# Shaping a nanobody against a DUF6894 protein

The surface this nanobody covers is made of a helix, some neighboring strands and a loop. Its hydrophobic side chains, including a phenylalanine, a methionine and several valines, lie among acidic aspartates and glutamates. It belongs to a DUF6894 domain-containing protein from Hyphomicrobiales, and the sequence used here may be just one domain of that protein.

Target sequence: MARYFFDVIDGETRIDTVGTECGSPEEARAEAIVTAGEMVRDALRHFRESSEWQMIVRDEERRPFLNLRFSAEPALP

Starting nanobody: DVQLVESGGGLVQPGGSLRLSCAASESIVSFISVAWYRQGPGEQRELVAVIRVTGKTYYADSVKGRFTISRDNAKNMVYLLMSNLRPEDTAVYYCNRDDRDPWGQGTQVTVSS

Structure prediction before any mutation:
């Protein structure tokens, strides 16, 4: 078991100070994807002109383990 | 900044039940987690229960099986249902997002015969 932290950057930085315990790196990756999906689905801010949403998953030493990115941009004519 | 307002505390006998409420000023799914904490007289604030944006929950060992954290996203509410209360559960209870300032006033729970 190890603890992972899911920091979010969406125009502002939101630090995950609580974290969650996962039994494996594969489990941590799955938790990050599901977490990101829930947050992006709710976020009205992702439909502004150009928007980017990021999650940095960090280990117990706060070292980056996984980076997820979601972006939306207007289509060019 | 986000405001979280606690309510529902009171005086209850041992073995009783109480439901605490936490009202958020914005969508609770914009937070990675919302958690209940408590601070007893002369004690440090301790984590009691967490609900993550996925709905996954975590409980301190001292309250497992007795407390249930839940949420209502449509109402921007988080709840703590406390059952089989004991005198050692007496504390000011706070809800907070991601263990960050600012903290609310809290709600007092007193378990006494």
């Amino acid at each position: 078991m190890a603890r992972y932290f899911f920091d979010v950057i969406d125009g502002e930085t939101r630090i995950d100070t609580v974290g969650t315990e996962c039994g494996s790196p594969e489990e941590a990756r799955a938790e990050a994807i599901v977490t990101a999906g829930e947050m992006v689905r709710d976020a009205l801010r992702h439909f502004r002109e150009s928007s980017e949403w990021q999650m940095i998953v960090r280990d117990e030493e706060r070292r980056p383990f996984l980076n997820l990115r979601f972006s939306a941009e207007p289509a060019l004519p | 900044d986000v405001q979280l307002v606690e309510s529902g505390g009171g005086l209850v006998q041992p073995g009783g039940s109480l439901r605490l409420s936490c009202a958020a000023s914005e969508s609770i799914v914009s937070f990675i987690s919302v958690a209940w904490y408590r601070q007893g007289p002369g004690e440090q604030r301790e984590l009691v229960a967490v609900i993550r944006v996925t709905g996954k929950t975590y409980y301190a060992d001292s309250v497992k099986g007795r407390f249930t954290i839940s949420r209502d996203n449509a109402k921007n509410m988080v709840y703590l249902l406390m059952s089989n209360l004991r005198p050692e559960d007496t504390a000011v209870y706070y809800c907070n997002r991601d263990d960050r300032d600012p903290w609310g006033q809290g709600t007092q729970v007193t378990v006494s015969s």

Every structure here is a model, and every verdict on binding is a prediction drawn from the modeled interface rather than a measurement. Residues are numbered sequentially along each chain, not by an antibody scheme.

In the starting nanobody's CDR1 loop, Ser27 and Val29 meet target Asp42, Ser30 meets target Arg14, and Ile32 rests against a largely hydrophobic patch. In CDR2, Val50 and Arg52 cover the target's loop and adjoining strand, while Val53 and Thr54 lie on its helix. Each step makes substitutions in the best nanobody so far, called the reference, and is judged against it.

## Step 1: Ser27Thr/Arg52Asn/Arg100Ser

Ser27 hydrogen-bonds to target Asp42, and Arg100 in CDR3 only grazes target Thr13 and Arg14. Arg52 forms a salt bridge with target Asp16, hydrogen-bonds to the Gly19 backbone and lies against Gly19 and Thr20.

The combination is predicted to impair binding, and no reliable bound structure emerges. Losing the salt bridge is a plausible cause, though the three effects cannot be separated.

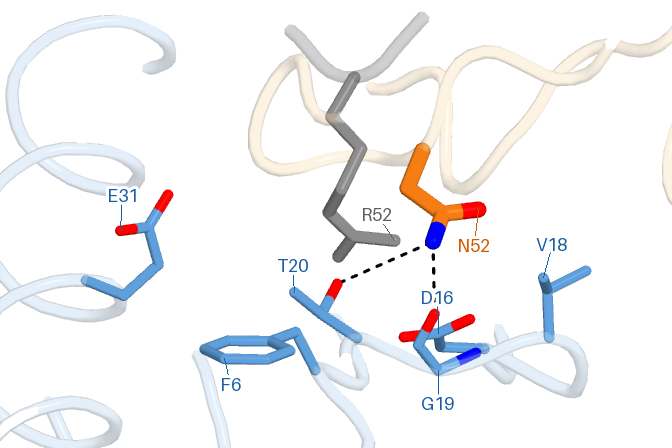
Arg52Asn near target Asp16, Gly19 and Thr20, with the old side chain in gray, the new one in orange and target residues in blue. Throughout, dashed lines are the polar contacts of just the one model drawn; the text counts only contacts that most of the models share.

## Step 2: Thr54Phe

Thr54 in CDR2 sits against Val34 and Thr35 of the target helix. Phenylalanine here is predicted to diminish binding. The variant cannot be placed with confidence, but a large, rigid ring may need more room than the helix face allows.

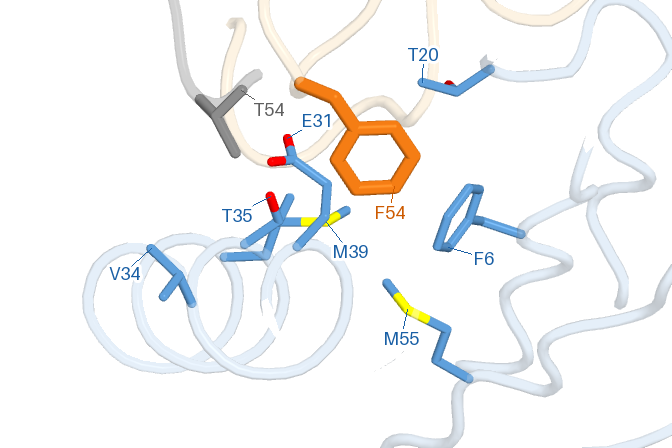
Thr54Phe beside target Glu31, Val34 and Thr35.

## Step 3: Ser30Trp

Ser30 in CDR1 uses its backbone to hydrogen-bond with target Arg14. With tryptophan, predicted binding is about the same, so the reference stays.

The backbone bond survives, and the new side chain contacts target Asp42, Ala43 and His46, with a hydrogen bond to the histidine. Extra contacts evidently do not guarantee a better design.

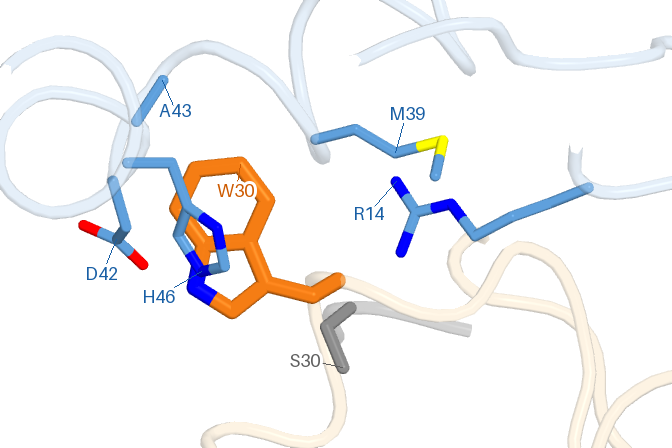
Ser30Trp with target Arg14, Asp42, Ala43 and His46.

## Step 4: Val53Ile/Thr54Tyr/Asp98Tyr

Val53 rests on target Thr35 and Met39, Thr54 rests on target Val34 and Thr35, and Asp98 in CDR3 brushes target Thr17. Enlarging all three is predicted to impair binding severely.

The new contacts are uncertain. A ring at position 54 may again crowd the helix, although the other substitutions could contribute.

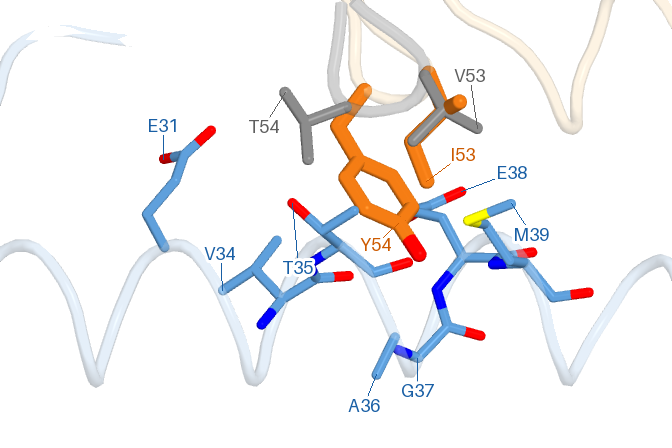
Thr54Tyr and Val53Ile, overlaid on the earlier design's pose, near target Val34, Thr35 and Met39.

## Step 5: Arg52Trp

Arg52, the partner of target Asp16, Gly19 and Thr20, now changes alone. Tryptophan is predicted to diminish binding, and the model finds no convincing arrangement. Its ring offers plenty of surface but no positive charge, which suggests that bulk cannot replace the pairing with Asp16.

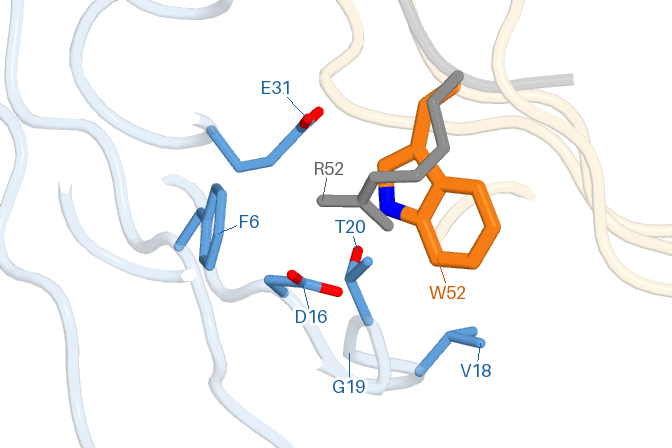
Arg52Trp with target Asp16, Val18, Gly19 and Thr20.

## Step 6: Ser30Asp

Ser30, whose backbone bonds to target Arg14, takes on a negative charge. Predicted binding is essentially unchanged, and the substitution is not kept.

Asp30 retains that bond and comes close to the like charge of target Asp42. The position is probably tolerant because its hydrogen bond does not depend on the side chain.

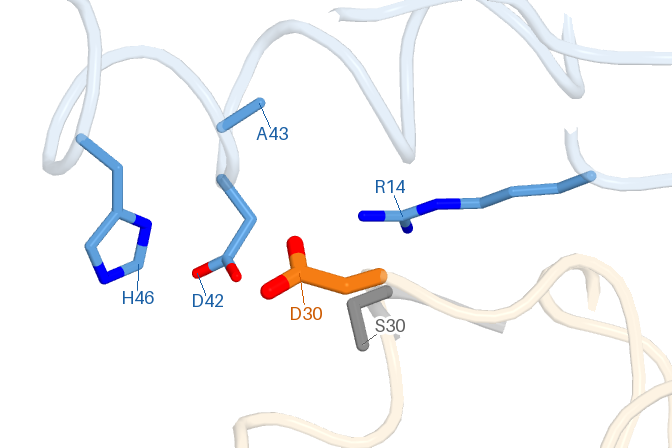
Ser30Asp near target Arg14 and Asp42.

## Step 7: Arg52Ile

Isoleucine replaces the arginine that reaches target Asp16 and the Gly19 backbone. This is predicted to impair binding, with no dependable structure to inspect. A hydrocarbon side chain can make neither polar interaction, so the result supports a need for arginine's charge and hydrogen-bond donors.

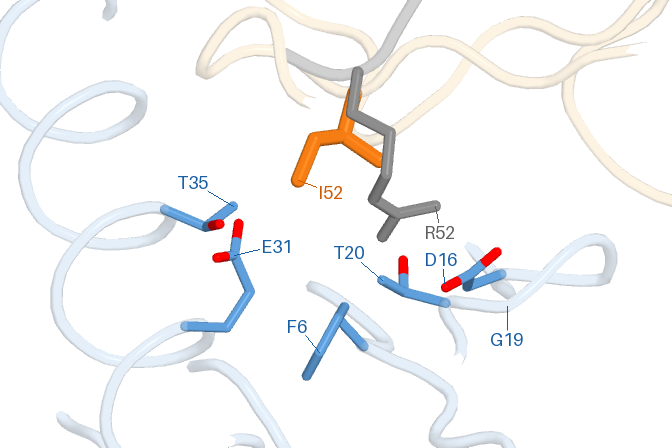
Arg52Ile with target Asp16, Gly19 and Thr20.

## Step 8: Ile32Leu

Ile32 in CDR1 nestles against target Val8, Asp16 and Met39. Its isomer leucine is predicted to improve binding, and this variant becomes the reference.

Leu32 keeps those neighbors and also reaches target Phe6. Moving the branch point one carbon away from the backbone seems to let the same hydrophobic volume fit the patch better.

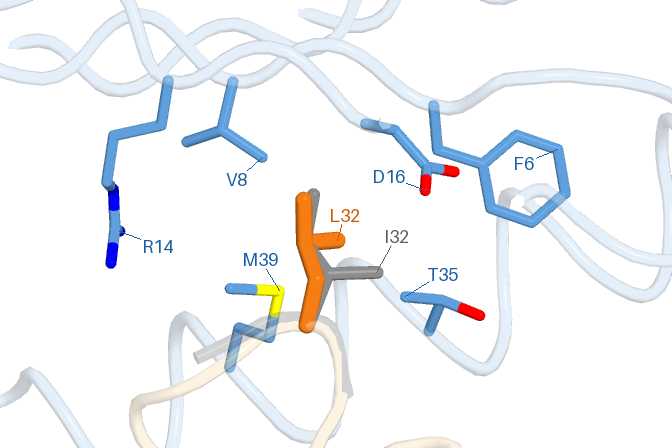
Ile32Leu among target Phe6, Val8, Asp16 and Met39.

## Step 9: Ser30Trp/Tyr58His

Ser30 still bonds to target Arg14. Tyr58 in CDR2 leans on target Thr20 and hydrogen-bonds to both Thr20 and the Glu21 backbone. The pair of substitutions is predicted to diminish binding sharply.

No trustworthy complex results. Ser30Trp was neutral in the starting design, so suspicion falls on the histidine or on the combination.

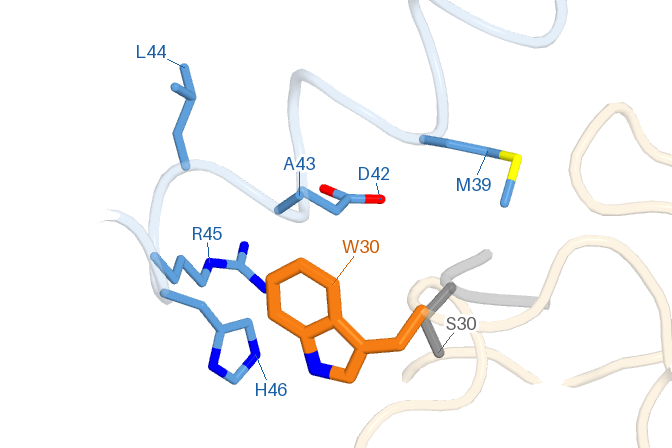
Ser30Trp near target Asp42, Ala43 and His46.

## Step 10: Ser27Phe/Leu32Met/Lys56Arg

Ser27 bonds to target Asp42, and Leu32 touches target Phe6, Val8, Asp16 and Met39. Lys56 in CDR2 lies against target Glu31 in a salt bridge. Together, the substitutions are predicted to impair binding greatly.

The bound geometry is unresolved. Phenylalanine lacks serine's hydroxyl and methionine may fit less snugly than leucine, but no single substitution can be blamed.

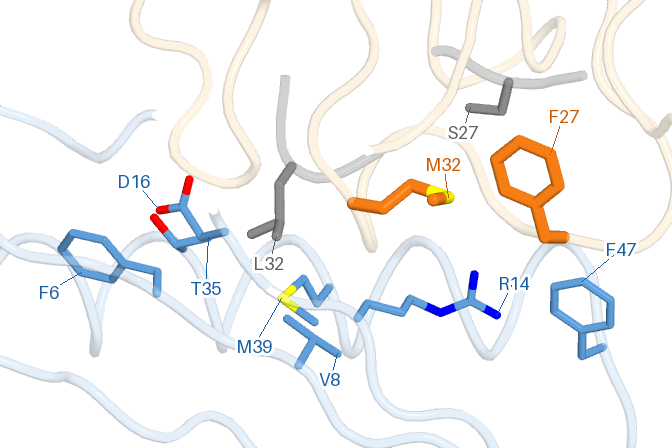
Leu32Met and Ser27Phe with target Phe6, Val8, Met39 and Phe47.

## Step 11: Ser27Tyr/Phe31Asp/Tyr58Arg

Ser27 bonds to target Asp42, Phe31 in CDR1 skims target Met39, and Tyr58 engages target Thr20 and Glu21. This set is predicted to diminish binding steeply and gives no credible placement. A ring at position 27 or another negative charge near an acidic surface could each be costly, though neither is tested alone.

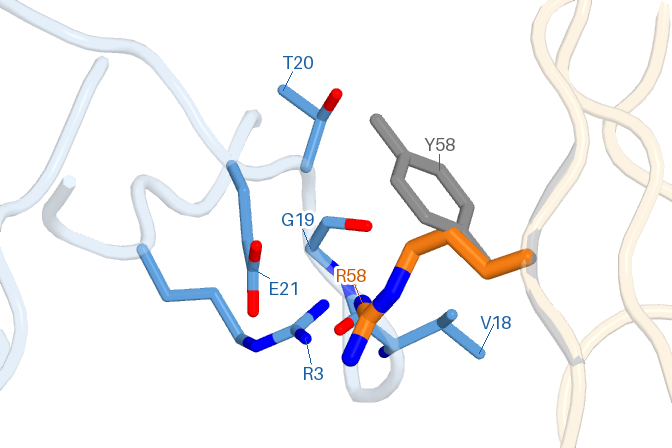
Tyr58Arg, overlaid on the earlier design's pose, near target Thr20 and Glu21.

## Step 12: Val34Met/Thr54Ser/Asp101Glu

The nanobody's own Val34 (CDR1) and Asp101 (CDR3) have no lasting contact with the target. In the current reference, Thr54 hydrogen-bonds to target Glu31 and presses on target Val34 and Thr35. The trio is predicted to boost binding greatly, and all three join Leu32 in the new reference.

Ser54 keeps the Glu31 bond without the packing, while Met34 and Glu101 still make no consistent contact. Arg52 gains a hydrogen bond to target Thr20, and Val53 reaches target Glu38. Meanwhile Leu32 leaves target Val8, Val50 leaves target Val18, and Arg100 loses a salt bridge with target Glu12.

Removing threonine's methyl group may let CDR2 settle more comfortably on the helix, but the other two substitutions could act by shaping the loops.

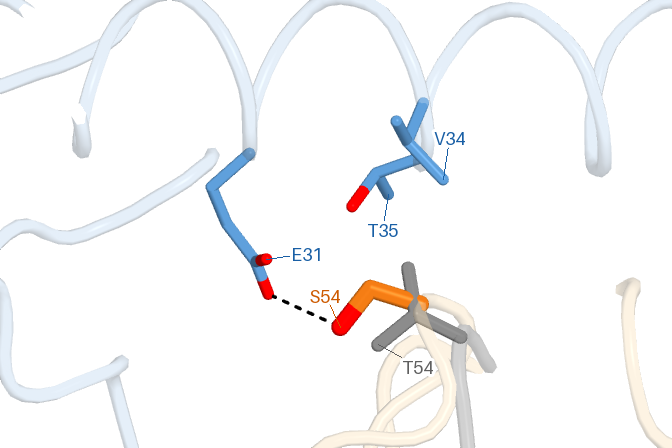
Thr54Ser beside target Glu31, Val34 and Thr35.

## Step 13: Ser54Arg

Ser54 hydrogen-bonds to Glu31 on the target's acidic helix. Arginine in its place is predicted to impair binding severely.

Arg54 forms salt bridges with target Glu31 and Glu38 and lies along Val34 and Thr35, and a few contacts appear elsewhere. However, its neighbor Val53 loses its hold on target Thr35, Glu38 and Met39. The long side chain probably wins its salt bridges at the cost of more valuable packing next door.

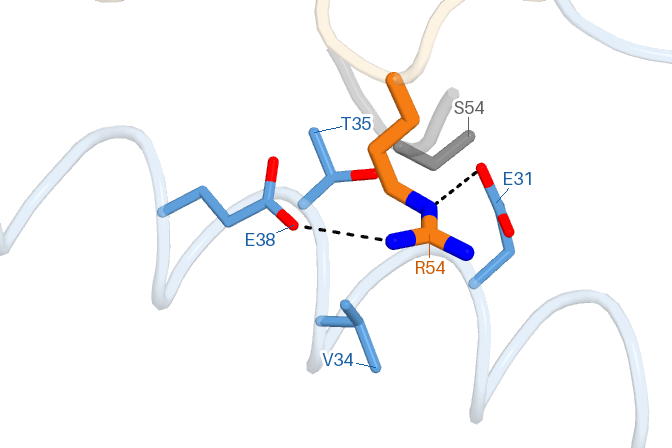
Ser54Arg with target Glu31, Val34, Thr35 and Glu38.

## Step 14: Ser27Trp

Ser27, the hydrogen-bond partner of target Asp42, is replaced on its own. Tryptophan is predicted to diminish binding sharply, leaving no well-defined complex. This CDR1 site likely suits a small hydroxyl group that can approach the carboxylate closely.

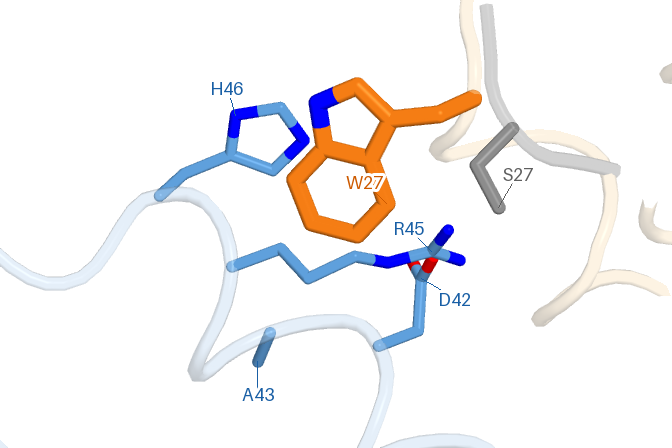
Ser27Trp, overlaid on the earlier design's pose, near target Asp42, Arg45 and His46.

## Step 15: Ser30Thr

Threonine adds a methyl group to the residue whose backbone holds target Arg14. Predicted binding stays about level, and the reference keeps serine. The backbone bond persists, which again may explain the tolerance, and Val53 slips off target Glu38 at no apparent cost.

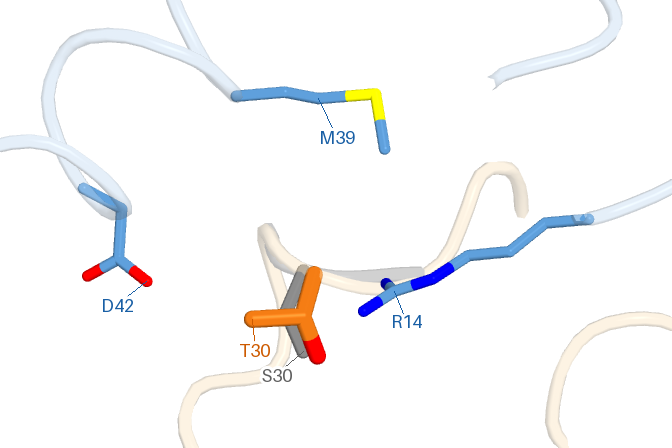
Ser30Thr with target Arg14, Met39 and Asp42.

## Step 16: Ser54Asn

Ser54, bonded to target Glu31, becomes a somewhat larger polar residue. The change is predicted to impair binding greatly.

Asn54 still bonds to Glu31, and Val50 regains target Val18. But Val53 leaves target Glu38, Tyr58 loses its bond to the target's Glu21 backbone, and Arg100 approaches the like-charged target Arg14. No one shift clearly explains the loss, though even modest extra bulk at position 54 may unseat the nanobody.

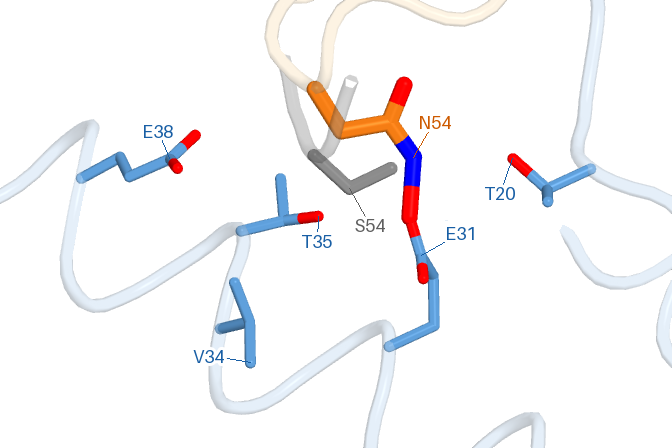
Ser54Asn near target Glu31, Val34, Thr35 and Glu38.

## Step 17: Ser54Asn/Tyr58Phe

Ser54 bonds to target Glu31, while Tyr58 rests on target Thr20 and Glu21 and bonds to the latter's backbone. Replacing both is predicted to diminish binding steeply, and the contacts cannot be read reliably. Asn54 alone brought a large predicted loss, so this says little about the tyrosine's hydroxyl.

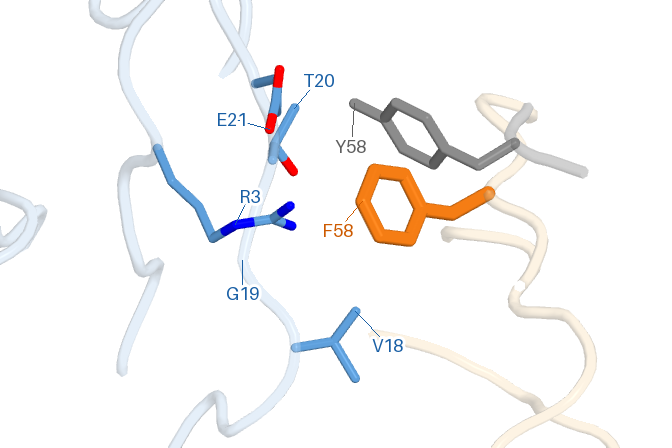
Tyr58Phe beside target Gly19, Thr20 and Glu21.

## Step 18: Ser30Asn/Tyr58Ala

Ser30 makes its backbone bond to target Arg14, and Tyr58 covers target Thr20 and Glu21. This pair is predicted to improve binding and is carried into the reference.

Asn30 keeps the backbone bond, while Ala58 has no stable contact with the target. Ser54 now touches target Val34, Arg52 trades its hydrogen bond to target Thr20 for packing, and Val53 leaves target Glu38. Removing the ring may free CDR2 to settle differently, but the contacts do not clearly explain the gain, and neither substitution is tested alone.

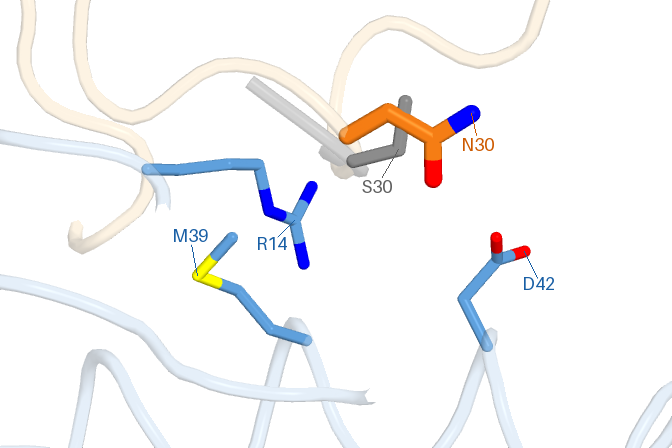
Ser30Asn with target Arg14, Met39 and Asp42.

## What this target wants from a binder

The best design is the one from step 18, carrying Ser30Asn/Ile32Leu/Val34Met/Thr54Ser/Tyr58Ala/Asp101Glu. Together these are predicted to improve binding greatly over the start, and the interface is modeled with confidence.

Final nanobody: DVQLVESGGGLVQPGGSLRLSCAASESIVNFLSMAWYRQGPGEQRELVAVIRVSGKTAYADSVKGRFTISRDNAKNMVYLLMSNLRPEDTAVYYCNRDDREPWGQGTQVTVSS

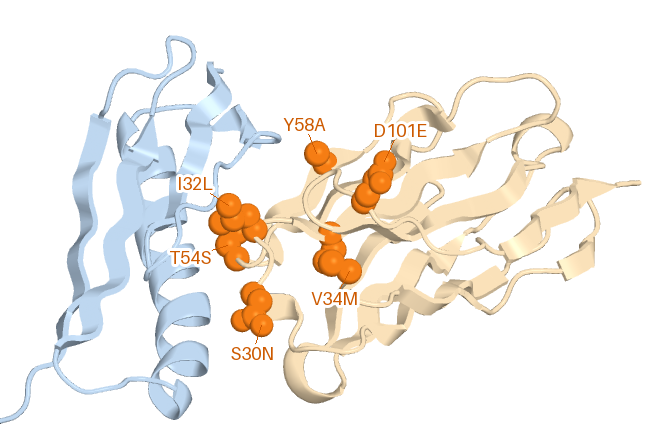
The final complex, with the target in pale blue, the nanobody in pale orange and side chains that differ from the start as orange spheres.

In CDR1, the predictions favor a small hydroxyl side chain at position 27 for target Asp42, with Val29 alongside, and leucine at 32 against target Phe6, Asp16 and Met39. Position 30 holds target Arg14 through its backbone and accepts varied side chains.

In CDR2, they favor arginine at 52 for target Asp16 and the Gly19 backbone, a hydrophobic valine at 53 on target Thr35 and Met39, and a small serine at 54 for target Glu31. Lys56 adds contacts with target Thr20, Glu21 and Glu31, and Arg100 in CDR3 bonds to the target's Ile15 backbone. The ring at 58 is dispensable, at least when alanine comes with Asn30.

The predictions argue against aromatic bulk at 27, uncharged replacements at 52 and anything larger than threonine at 54. On this surface, they reward a close fit that leaves neighboring residues seated more than they reward extra contacts.